Biochemist: The target is shikimate kinase from an unclassified Candidatus Omnitrophota organism, and the binder is a nanobody.

Target sequence: MKNIYLVGFMGTGKTTVGKLLSQSLNKRFVETDELIEKREGKKIVDIFAHYGEPYFRKVEKEVLRKVANQSDLVVSCGGGIVIDEENVRLLKTTGVMICLTADVECIYERTKKYTHRPLLNVDDPIKRIKELILKREPFYKKADYFVDTSLLSCEEVVKKIVEILKDAQIIPNSS

Starting nanobody: QVQLQESGGGLVQPGGSLRLSCAASGTTIRYKAMGWYRQAPGKERELVASIASASYIEYAESVEGRFTISRDNVKNTLYLQMNSLKPEDTAMYYCRDRSSQSWGQGTQVTVSS

Backbone model:
């Protein structure tokens, strides 16, 4: 089975949906941000604080390349992974790239409890979310498929992803 | 294979309306990034409208407020409602499945008196 890459801004539910999807498909689940933290021995916020975003993006690219050399994975991709066009090409050539979307209010409500995320620890997080979405939108639009999560449970999102995978002939239509 | 079949083009007077259709087969368009593009003689093909999800709909500045993109998931069909048509809207109009980079064959829209 080709890899299934979940992309999208933080707060769209990639990790929770990814875990449920992997359980539904009986496939392995990986999260690129966790792999980065394991490799670096530091939390994402500390990597940003000590080494900066350019270093984080370099490590992220290296981690993604190792993930992409494997198969049969459900992958929760870090929210900024799509900024690099080589990363996007790798996702699309080694698997199916599914973008989870949500409106700005939904993202803010889902993420405001987790103030330790380095890109949202600012004076006006709504404005920052809008800025980051606008900056990343051209790259997210390169995804193969899109699922709006704004008004759906994680289980409902997984069901829609399964429909996508059957339509794309990634999994059998009869199952 | 993904196949896209445009229809609904034709000759119309300025200020008139047309609805373009793009019937898709070999894929379900419900979850895909779909778009309408147009190409006038001697010009580059340009984006007119796109839809990826309810949160991701775009229009070219020149058609905003006059054209509406939509889709019917039951009929597996993409639409472009074109109102208040102008001579500069004259072009071959193409449907595109942006995920597979597939194009339709096009349908001609001609706006003239």
């Amino acid at each position: 089975m080709k890899n299934i890459y979940l992309v999208g801004f933080m707060g769209t539910g990639k990790t929770t949906v990814g875990k449920l999807l992997s359980q539904s498909l009986n496939k392995r689940f990986v999260e690129t941000d966790e792999l980065i933290e394991k490799r670096e021995g530091k939390k994402i916020v500390d990597i940003f604080a000590h080494y900066g975003e350019p270093y984080f993006r370099k490590v992220e690219k290296e981690v993604l390349r190792k993930v992409a050399n494997q198969s049969d994975l459900v992958v929760s991709c870090g929210g900024g992974i799509v900024i690099d066009e080589e990363n996007v090409r790798l996702l699309k050539t080694t698997g199916v790239m599914i973008c989870l979307t949500a409106d700005v209010e939904c993202i803010y409500e889902r993420t405001k409890k987790y103030t330790h995320r380095p890109l949202l620890n600012v004076d006006d997080p709504i404005k920052r979310i809008k800025e980051l979405i606008l900056k990343r939108e051209p790259f997210y639009k390169k995804a193969d498929y899109f699922v709006d999560t704004s008004l759906l449970s994680c289980e409902e999102v997984v069901k829609k992803i399964v429909e996508i995978l059957k339509d794309a002939q990634i999994i059998p239509n009869s199952s | 294979q993904v196949q896209l079949q445009e229809s609904g083009g034709g000759l119309v007077q300025p200020g008139g309306s047309l609805r373009l259709s793009c019937a898709a087969s070999g894929t379900t368009i419900r979850y895909k990034a779909m778009g309408w593009y147009r190409q006038a003689p001697g010009k580059e093909r340009e984006l007119v409208a796109s839809i990826a999800s309810a949160s991701y709909i775009e229009y070219a500045e020149s058609v905003e407020g006059r054209f509406t993109i939509s889709r019917d998931n039951v009929k597996n069909t993409l639409y472009l409602q074109m109102n208040s048509l102008k001579p500069e809207d004259t072009a071959m109009y193409y449907c595109r499945d942006r995920s597979s980079q597939s194009w339709g064959q096009g349908t001609q829209v001609t706006v003239s008196s």

Where is the site?

Structural biologist: It spans the target's strand from Tyr145 to Asp148, nearby Thr101, and flanking loops and helices rich in charged residues. All structures and outcomes here are computed predictions of the interface, not measurements. Numbering is sequential along each chain, with no antibody scheme, and each step edits the best design so far, the parent.

Biochemist: The first step combines Y56H and S99K. What happens?

Structural biologist: Tyr56 in CDR2 lies against the target's Thr101, Glu137, Tyr140 and Phe146, and Ser99 in CDR3 against its Asp144. Predicted binding is far weaker. No reliable complex emerges, so contacts cannot tell us which edit is responsible.

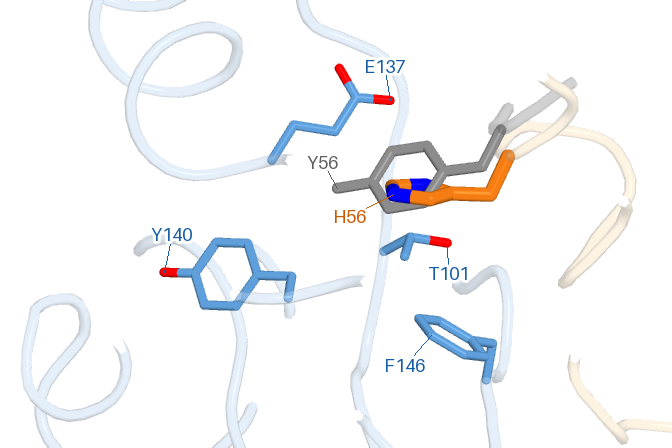
Y56H is shown with the old side chain gray, the new one orange, and target Thr101, Glu137, Tyr140 and Phe146 blue. These views use one predicted model apiece and draw its polar contacts as dashes; the text counts only contacts that most of the models share.

Biochemist: What about S55T?

Structural biologist: Ser55 in CDR2 hydrogen-bonds to target Asp148. Predicted binding is about the same, and the parent stays. Threonine bonds to target Thr101 and rests against Asp103 and Asp148, probably an even trade.

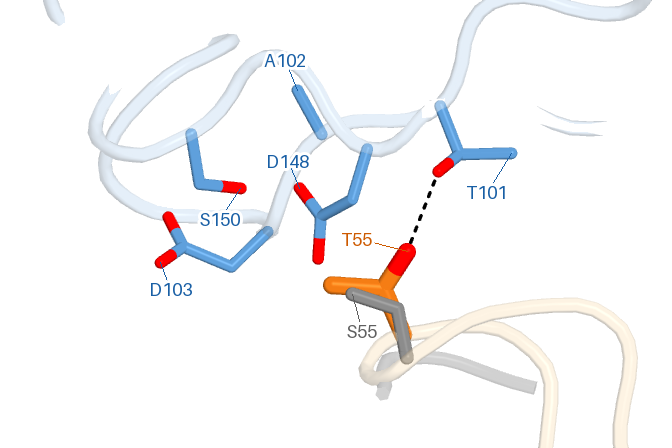
S55T is shown with target Thr101, Asp103 and Asp148.

Biochemist: And Y56M with E58D?

Structural biologist: Tyr56 covers the patch around target Phe146, while Glu58, also in CDR2, forms a salt bridge with target Lys141 near the like-charged Glu137. The pair gives stronger predicted binding and becomes the parent. Met56 touches target Glu137, Lys141 and Phe146, and Asp58 keeps both charged neighbors. Flexible methionine may fit better, or the shorter acid may sit better; their effects cannot be separated.

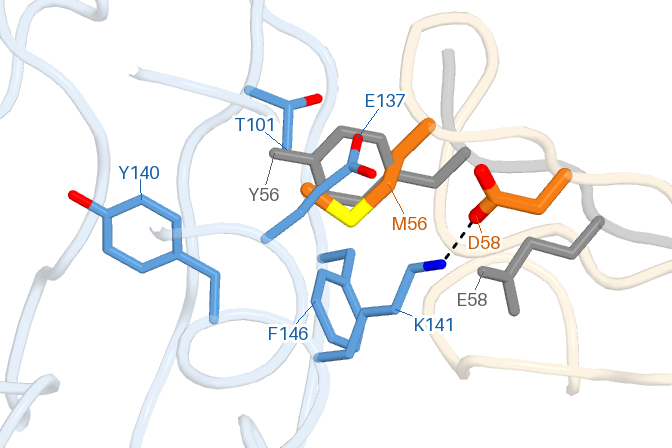
Y56M and E58D appear with target Glu137, Tyr140, Lys141 and Phe146.

Biochemist: What does S99K do alone?

Structural biologist: In this parent, Ser99 has no consistent partner. Predicted binding strengthens, and the edit is kept. Lys99 forms a salt bridge with target Asp144, despite nearby Lys92, and binder Ser50 gains a hydrogen bond to target Lys141. A longer polar side chain probably reaches this target loop more easily.

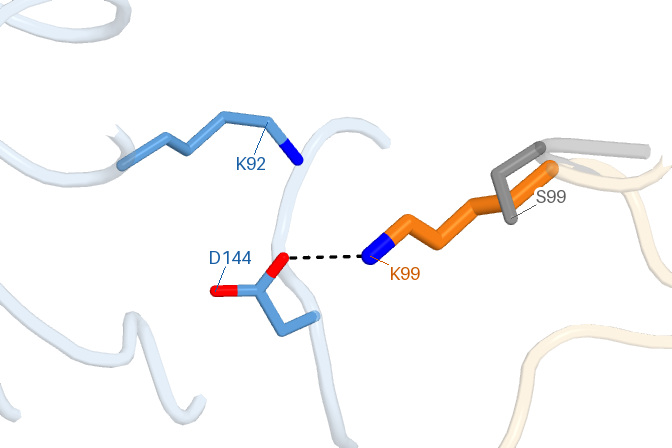
S99K is shown with target Lys92 and Asp144.

Biochemist: Next come A33Y and S55E.

Structural biologist: Ala33 in CDR1 touches target Phe146. Ser55 now hydrogen-bonds to the target's Thr101, Asp148 and Ala102 backbone. Binding is predicted to be weaker. Tyr33 reaches target Lys141 and Phe146, but Glu55 loses those bonds and sits near the target's acidic Asp103 and Asp148. Binder Ser50 also loses its bond. Charge repulsion is a plausible cause, though either edit could contribute.

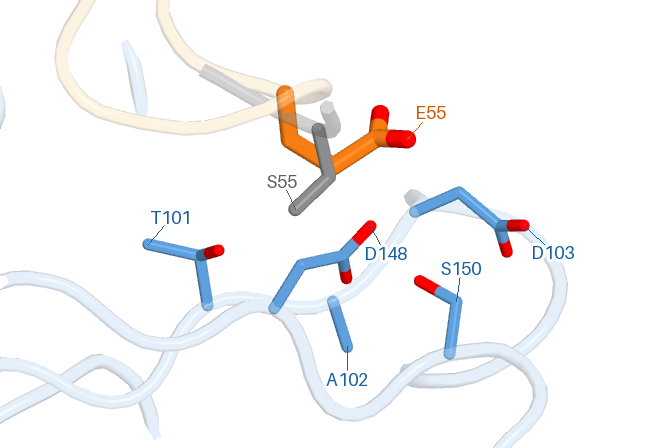
S55E appears among target Thr101, Ala102, Asp103 and Asp148.

Biochemist: How does S53T fare?

Structural biologist: Ser53 in CDR2 hydrogen-bonds to target Thr101 and touches Asp148. The edit weakens predicted binding. Threonine keeps the bond and adds contacts with target Phe146 and Val147, but binder Ser55 loses its bond to the target's Ala102 backbone. The extra methyl may nudge the loop out of place.

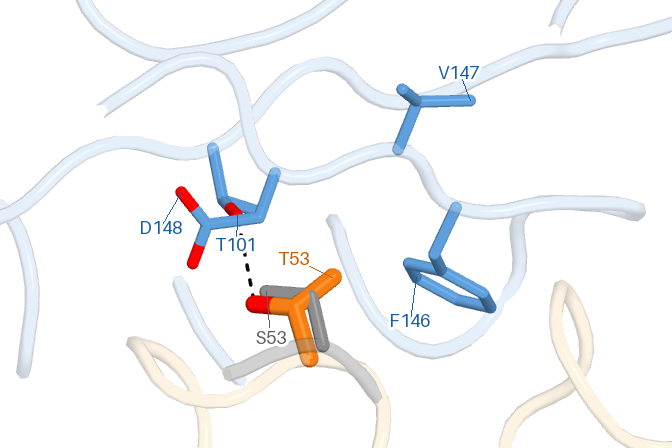
S53T is shown with target Thr101, Phe146, Val147 and Asp148.

Biochemist: And Y31F together with S53H?

Structural biologist: Tyr31 in CDR1 lies against target Tyr145, Lys160 and Ile164, hydrogen-bonds to Glu163, and pairs backbone to backbone with Phe146. Ser53 bonds to target Thr101. Predicted binding is much weaker, with no dependable placement of the nanobody. Losing the tyrosine hydroxyl or crowding CDR2 could each be responsible.

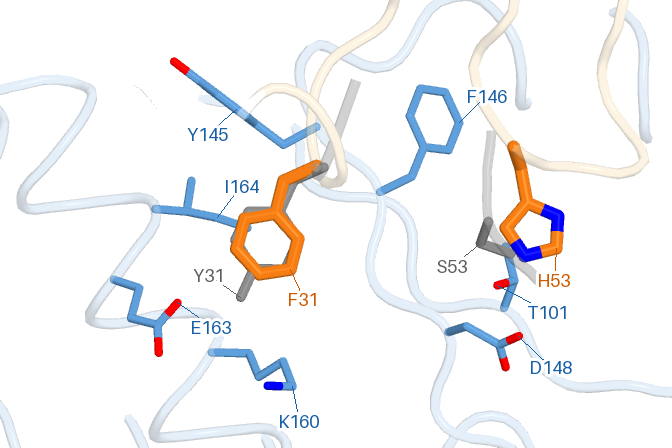
Y31F and S53H appear with target Thr101, Tyr145, Asp148 and Glu163.

Biochemist: What about Y31V by itself?

Structural biologist: Tyr31 spans the target's strand and the helix carrying Glu163. With valine, predicted binding is far weaker. The complex is too uncertain to read, but a short, branched side chain probably cannot bridge that gap.

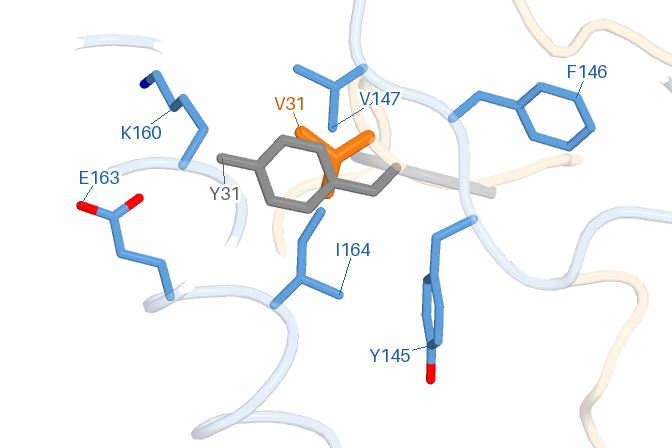
Y31V is shown with target Tyr145, Lys160, Glu163 and Ile164.

Biochemist: The next step is D58V.

Structural biologist: Asp58 pairs with target Lys141 while lying close to Glu137. Predicted binding comes out weaker. Valine touches target Glu137 but forms no salt bridge, and binder Met56 shifts from target Lys141 to Tyr140. The attraction apparently matters more than relief from the neighboring acid.

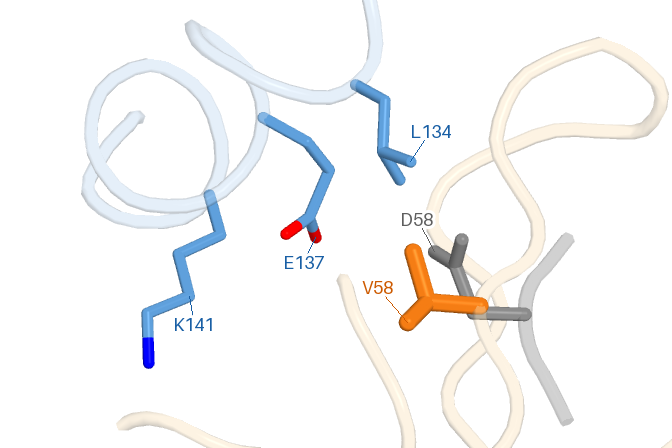
D58V appears beside target Leu134, Glu137 and Lys141.

Biochemist: What happens with S55G?

Structural biologist: Ser55 holds its hydrogen bonds to target Thr101, Ala102 and Asp148. Predicted binding is far weaker, and no trustworthy arrangement emerges. Glycine removes the hydroxyl and allows more backbone motion, either of which could undo that network.

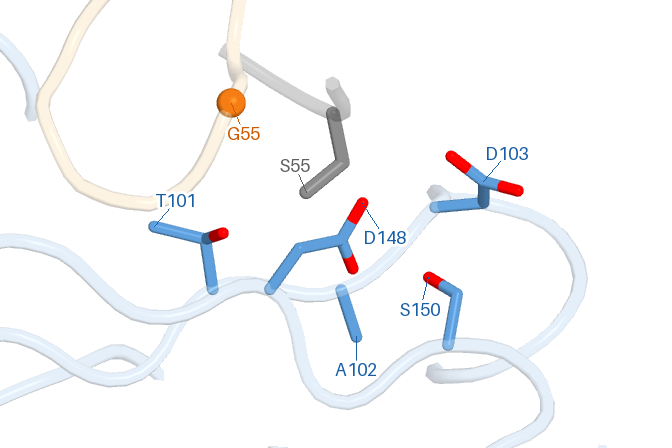
S55G is laid onto the parent's pose, beside target Thr101, Ala102 and Asp148.

Biochemist: And K99N?

Structural biologist: Lys99 pairs with target Asp144, near Lys92. Predicted binding hardly changes, so lysine stays. Asparagine hydrogen-bonds to the backbone of target Ala143, suggesting that a neutral polar contact without the repulsion can replace the salt bridge.

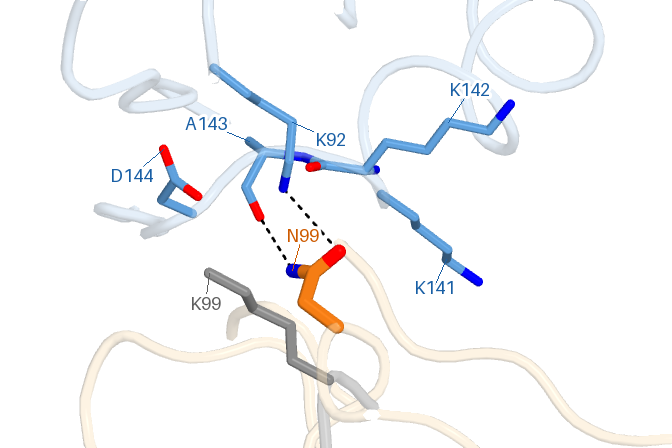
K99N is shown with target Lys92, Ala143 and Asp144.

Biochemist: What does Y31W do?

Structural biologist: Tyr31 contacts target Tyr145, Lys160 and Ile164 and bonds to Phe146 and Glu163. Tryptophan gives weaker predicted binding. It keeps the backbone bond and touches target Lys160 and Ile164, but loses Tyr145 and the Glu163 bond. An aromatic ring alone seems insufficient to match tyrosine.

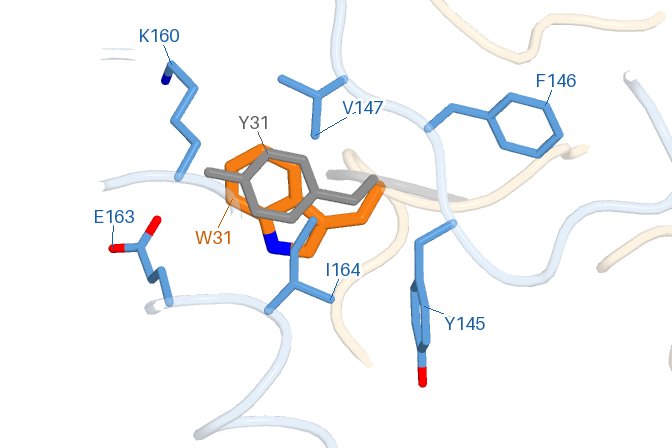
Y31W appears with target Tyr145, Phe146, Lys160, Glu163 and Ile164.

Biochemist: Now A33L with S55G?

Structural biologist: Ala33 touches target Phe146, and Ser55 bonds to the target's Thr101, Ala102 and Asp148. Predicted binding is much weaker, without a credible complex. S55G did that alone, so this says little about leucine.

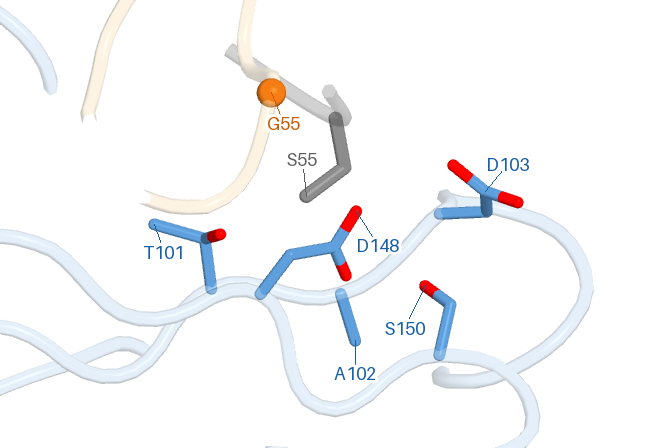
S55G in this double variant is overlaid on the parent's pose, near target Thr101, Ala102 and Asp148.

Biochemist: And A33L alone?

Structural biologist: Alanine's only partner is target Phe146. Predicted binding is stronger, making this the new parent. Leucine touches both target Phe146 and Lys141, probably filling space beside the ring and the lysine's hydrocarbon stem. Tyrosine reached them too, but its effect was entangled with S55E.

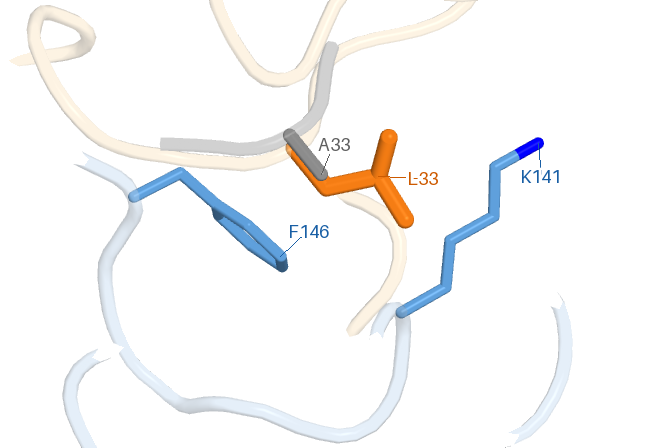
A33L is shown with target Lys141 and Phe146.

Biochemist: What about A52T?

Structural biologist: Ala52 in CDR2 also rests on target Phe146. Predicted binding becomes far weaker. There is no reliable structure to explain it, though a branched, polar side chain may not fit against the ring.

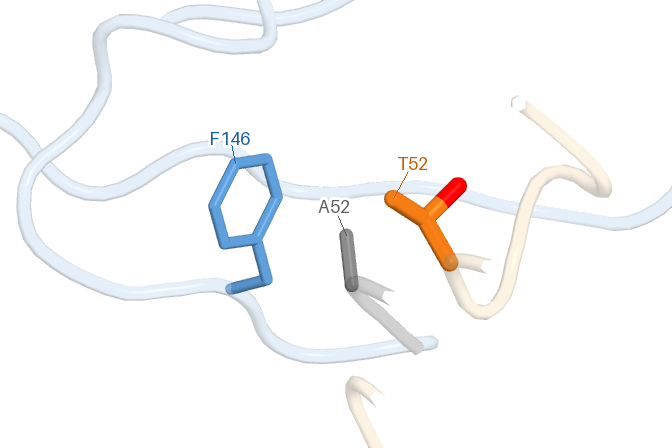
A52T appears beside target Phe146.

Biochemist: How do Y31E and S50Q fare?

Structural biologist: Tyr31 has its strand and helix contacts, including the bond to target Glu163, while Ser50 in CDR2 now only grazes target Lys141. Together they weaken predicted binding. Glu31 keeps the backbone bond and gains a salt bridge with target Lys160, but loses Tyr145 and Glu163. Gln50 remains marginal, and binder Leu33 loses target Lys141. The new charge pair may not repay the lost packing, though neither edit is isolated.

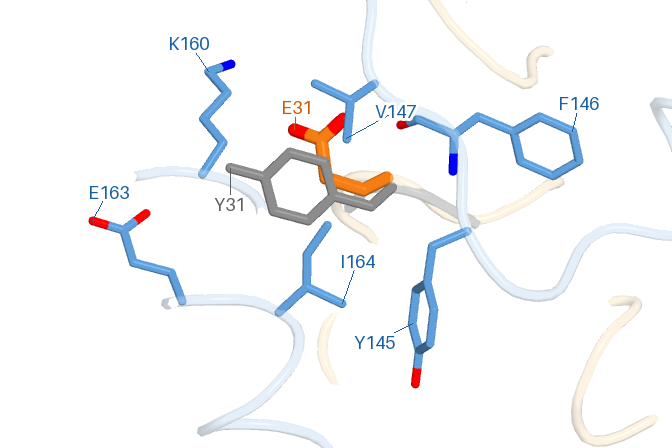
Y31E is shown with target Tyr145, Phe146, Lys160 and Glu163.

Biochemist: And R30G with M56H?

Structural biologist: Arg30 in CDR1 forms a salt bridge with target Glu163, and Met56 covers target Thr101, Glu137, Lys141 and Phe146. Predicted binding is far weaker. Gly30 has no lasting contact, and His56 retains only target Glu137. Both losses may matter. Histidine at 56 also featured in the first step, but never appears alone.

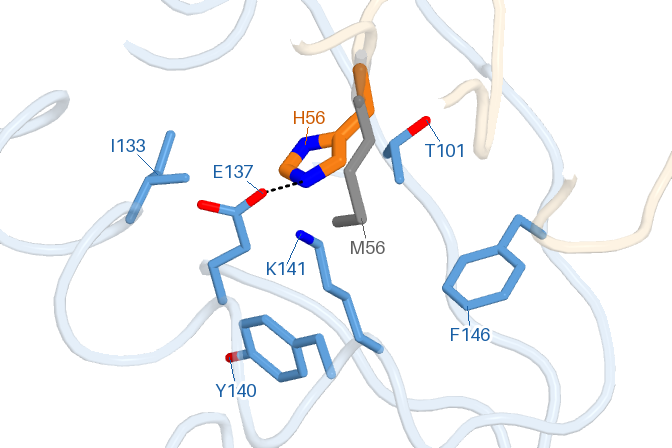
M56H appears with target Thr101, Glu137, Lys141 and Phe146.

Biochemist: What does A54E do?

Structural biologist: Ala54 in CDR2 just brushes target Asp148. Predicted binding is essentially unchanged, and the parent stays. Glutamate is equally peripheral, so its charge probably faces solvent.

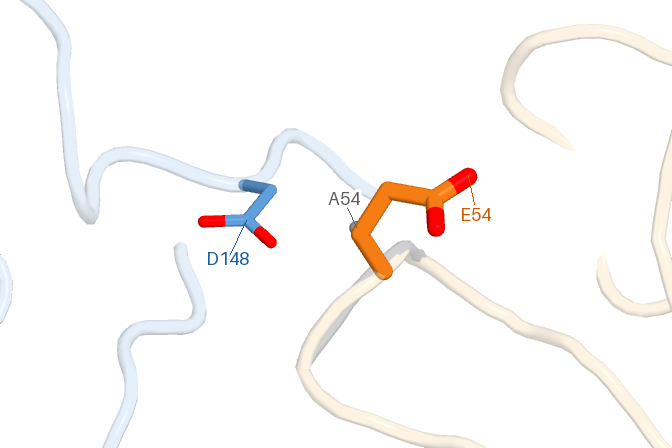
A54E is shown with target Asp148.

Biochemist: Which design is best overall?

Structural biologist: The one carrying A33L, Y56M, E58D and S99K. Its predicted binding is far stronger than the starting design's, and its interface is modelled with confidence.

Final nanobody: QVQLQESGGGLVQPGGSLRLSCAASGTTIRYKLMGWYRQAPGKERELVASIASASMIDYAESVEGRFTISRDNVKNTLYLQMNSLKPEDTAMYYCRDRKSQSWGQGTQVTVSS

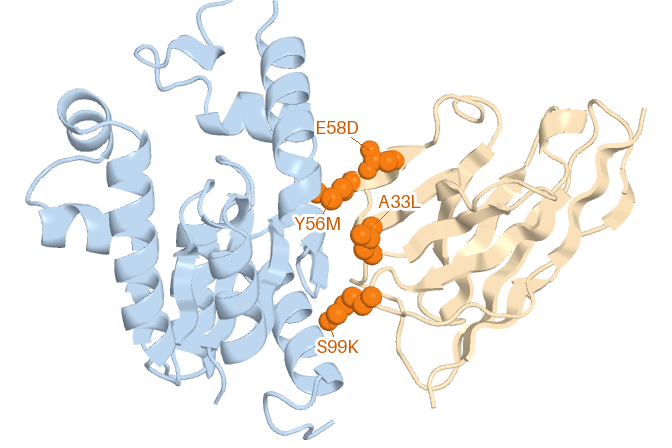
The whole final complex shows the target in pale blue, the binder in pale orange, and the side chains from A33L, Y56M, E58D and S99K as orange spheres.

Biochemist: So what does this target want from a binder?

Structural biologist: The predictions favor nonpolar packing around target Phe146, supplied by the binder's Leu33, small Ala52 and Met56, although methionine's gain came jointly with Asp58. They favor tyrosine at binder position 31, combining ring packing with a hydrogen bond to target Glu163. Near target Thr101 and Asp148, they favor small hydroxyl side chains: serine at 53, and serine or threonine at 55.

Around that center, the favored binder has an acid at 58 for target Lys141 and lysine or asparagine at 99 for the target's Asp144 loop, and it retains Arg30 opposite target Glu163. The predictions argue against replacing Tyr31, threonine at 52 or 53, glycine at 55, and removing the charge at 58. Glutamate at 55 and histidine at 56 also look unfavorable, though that evidence comes only from paired edits.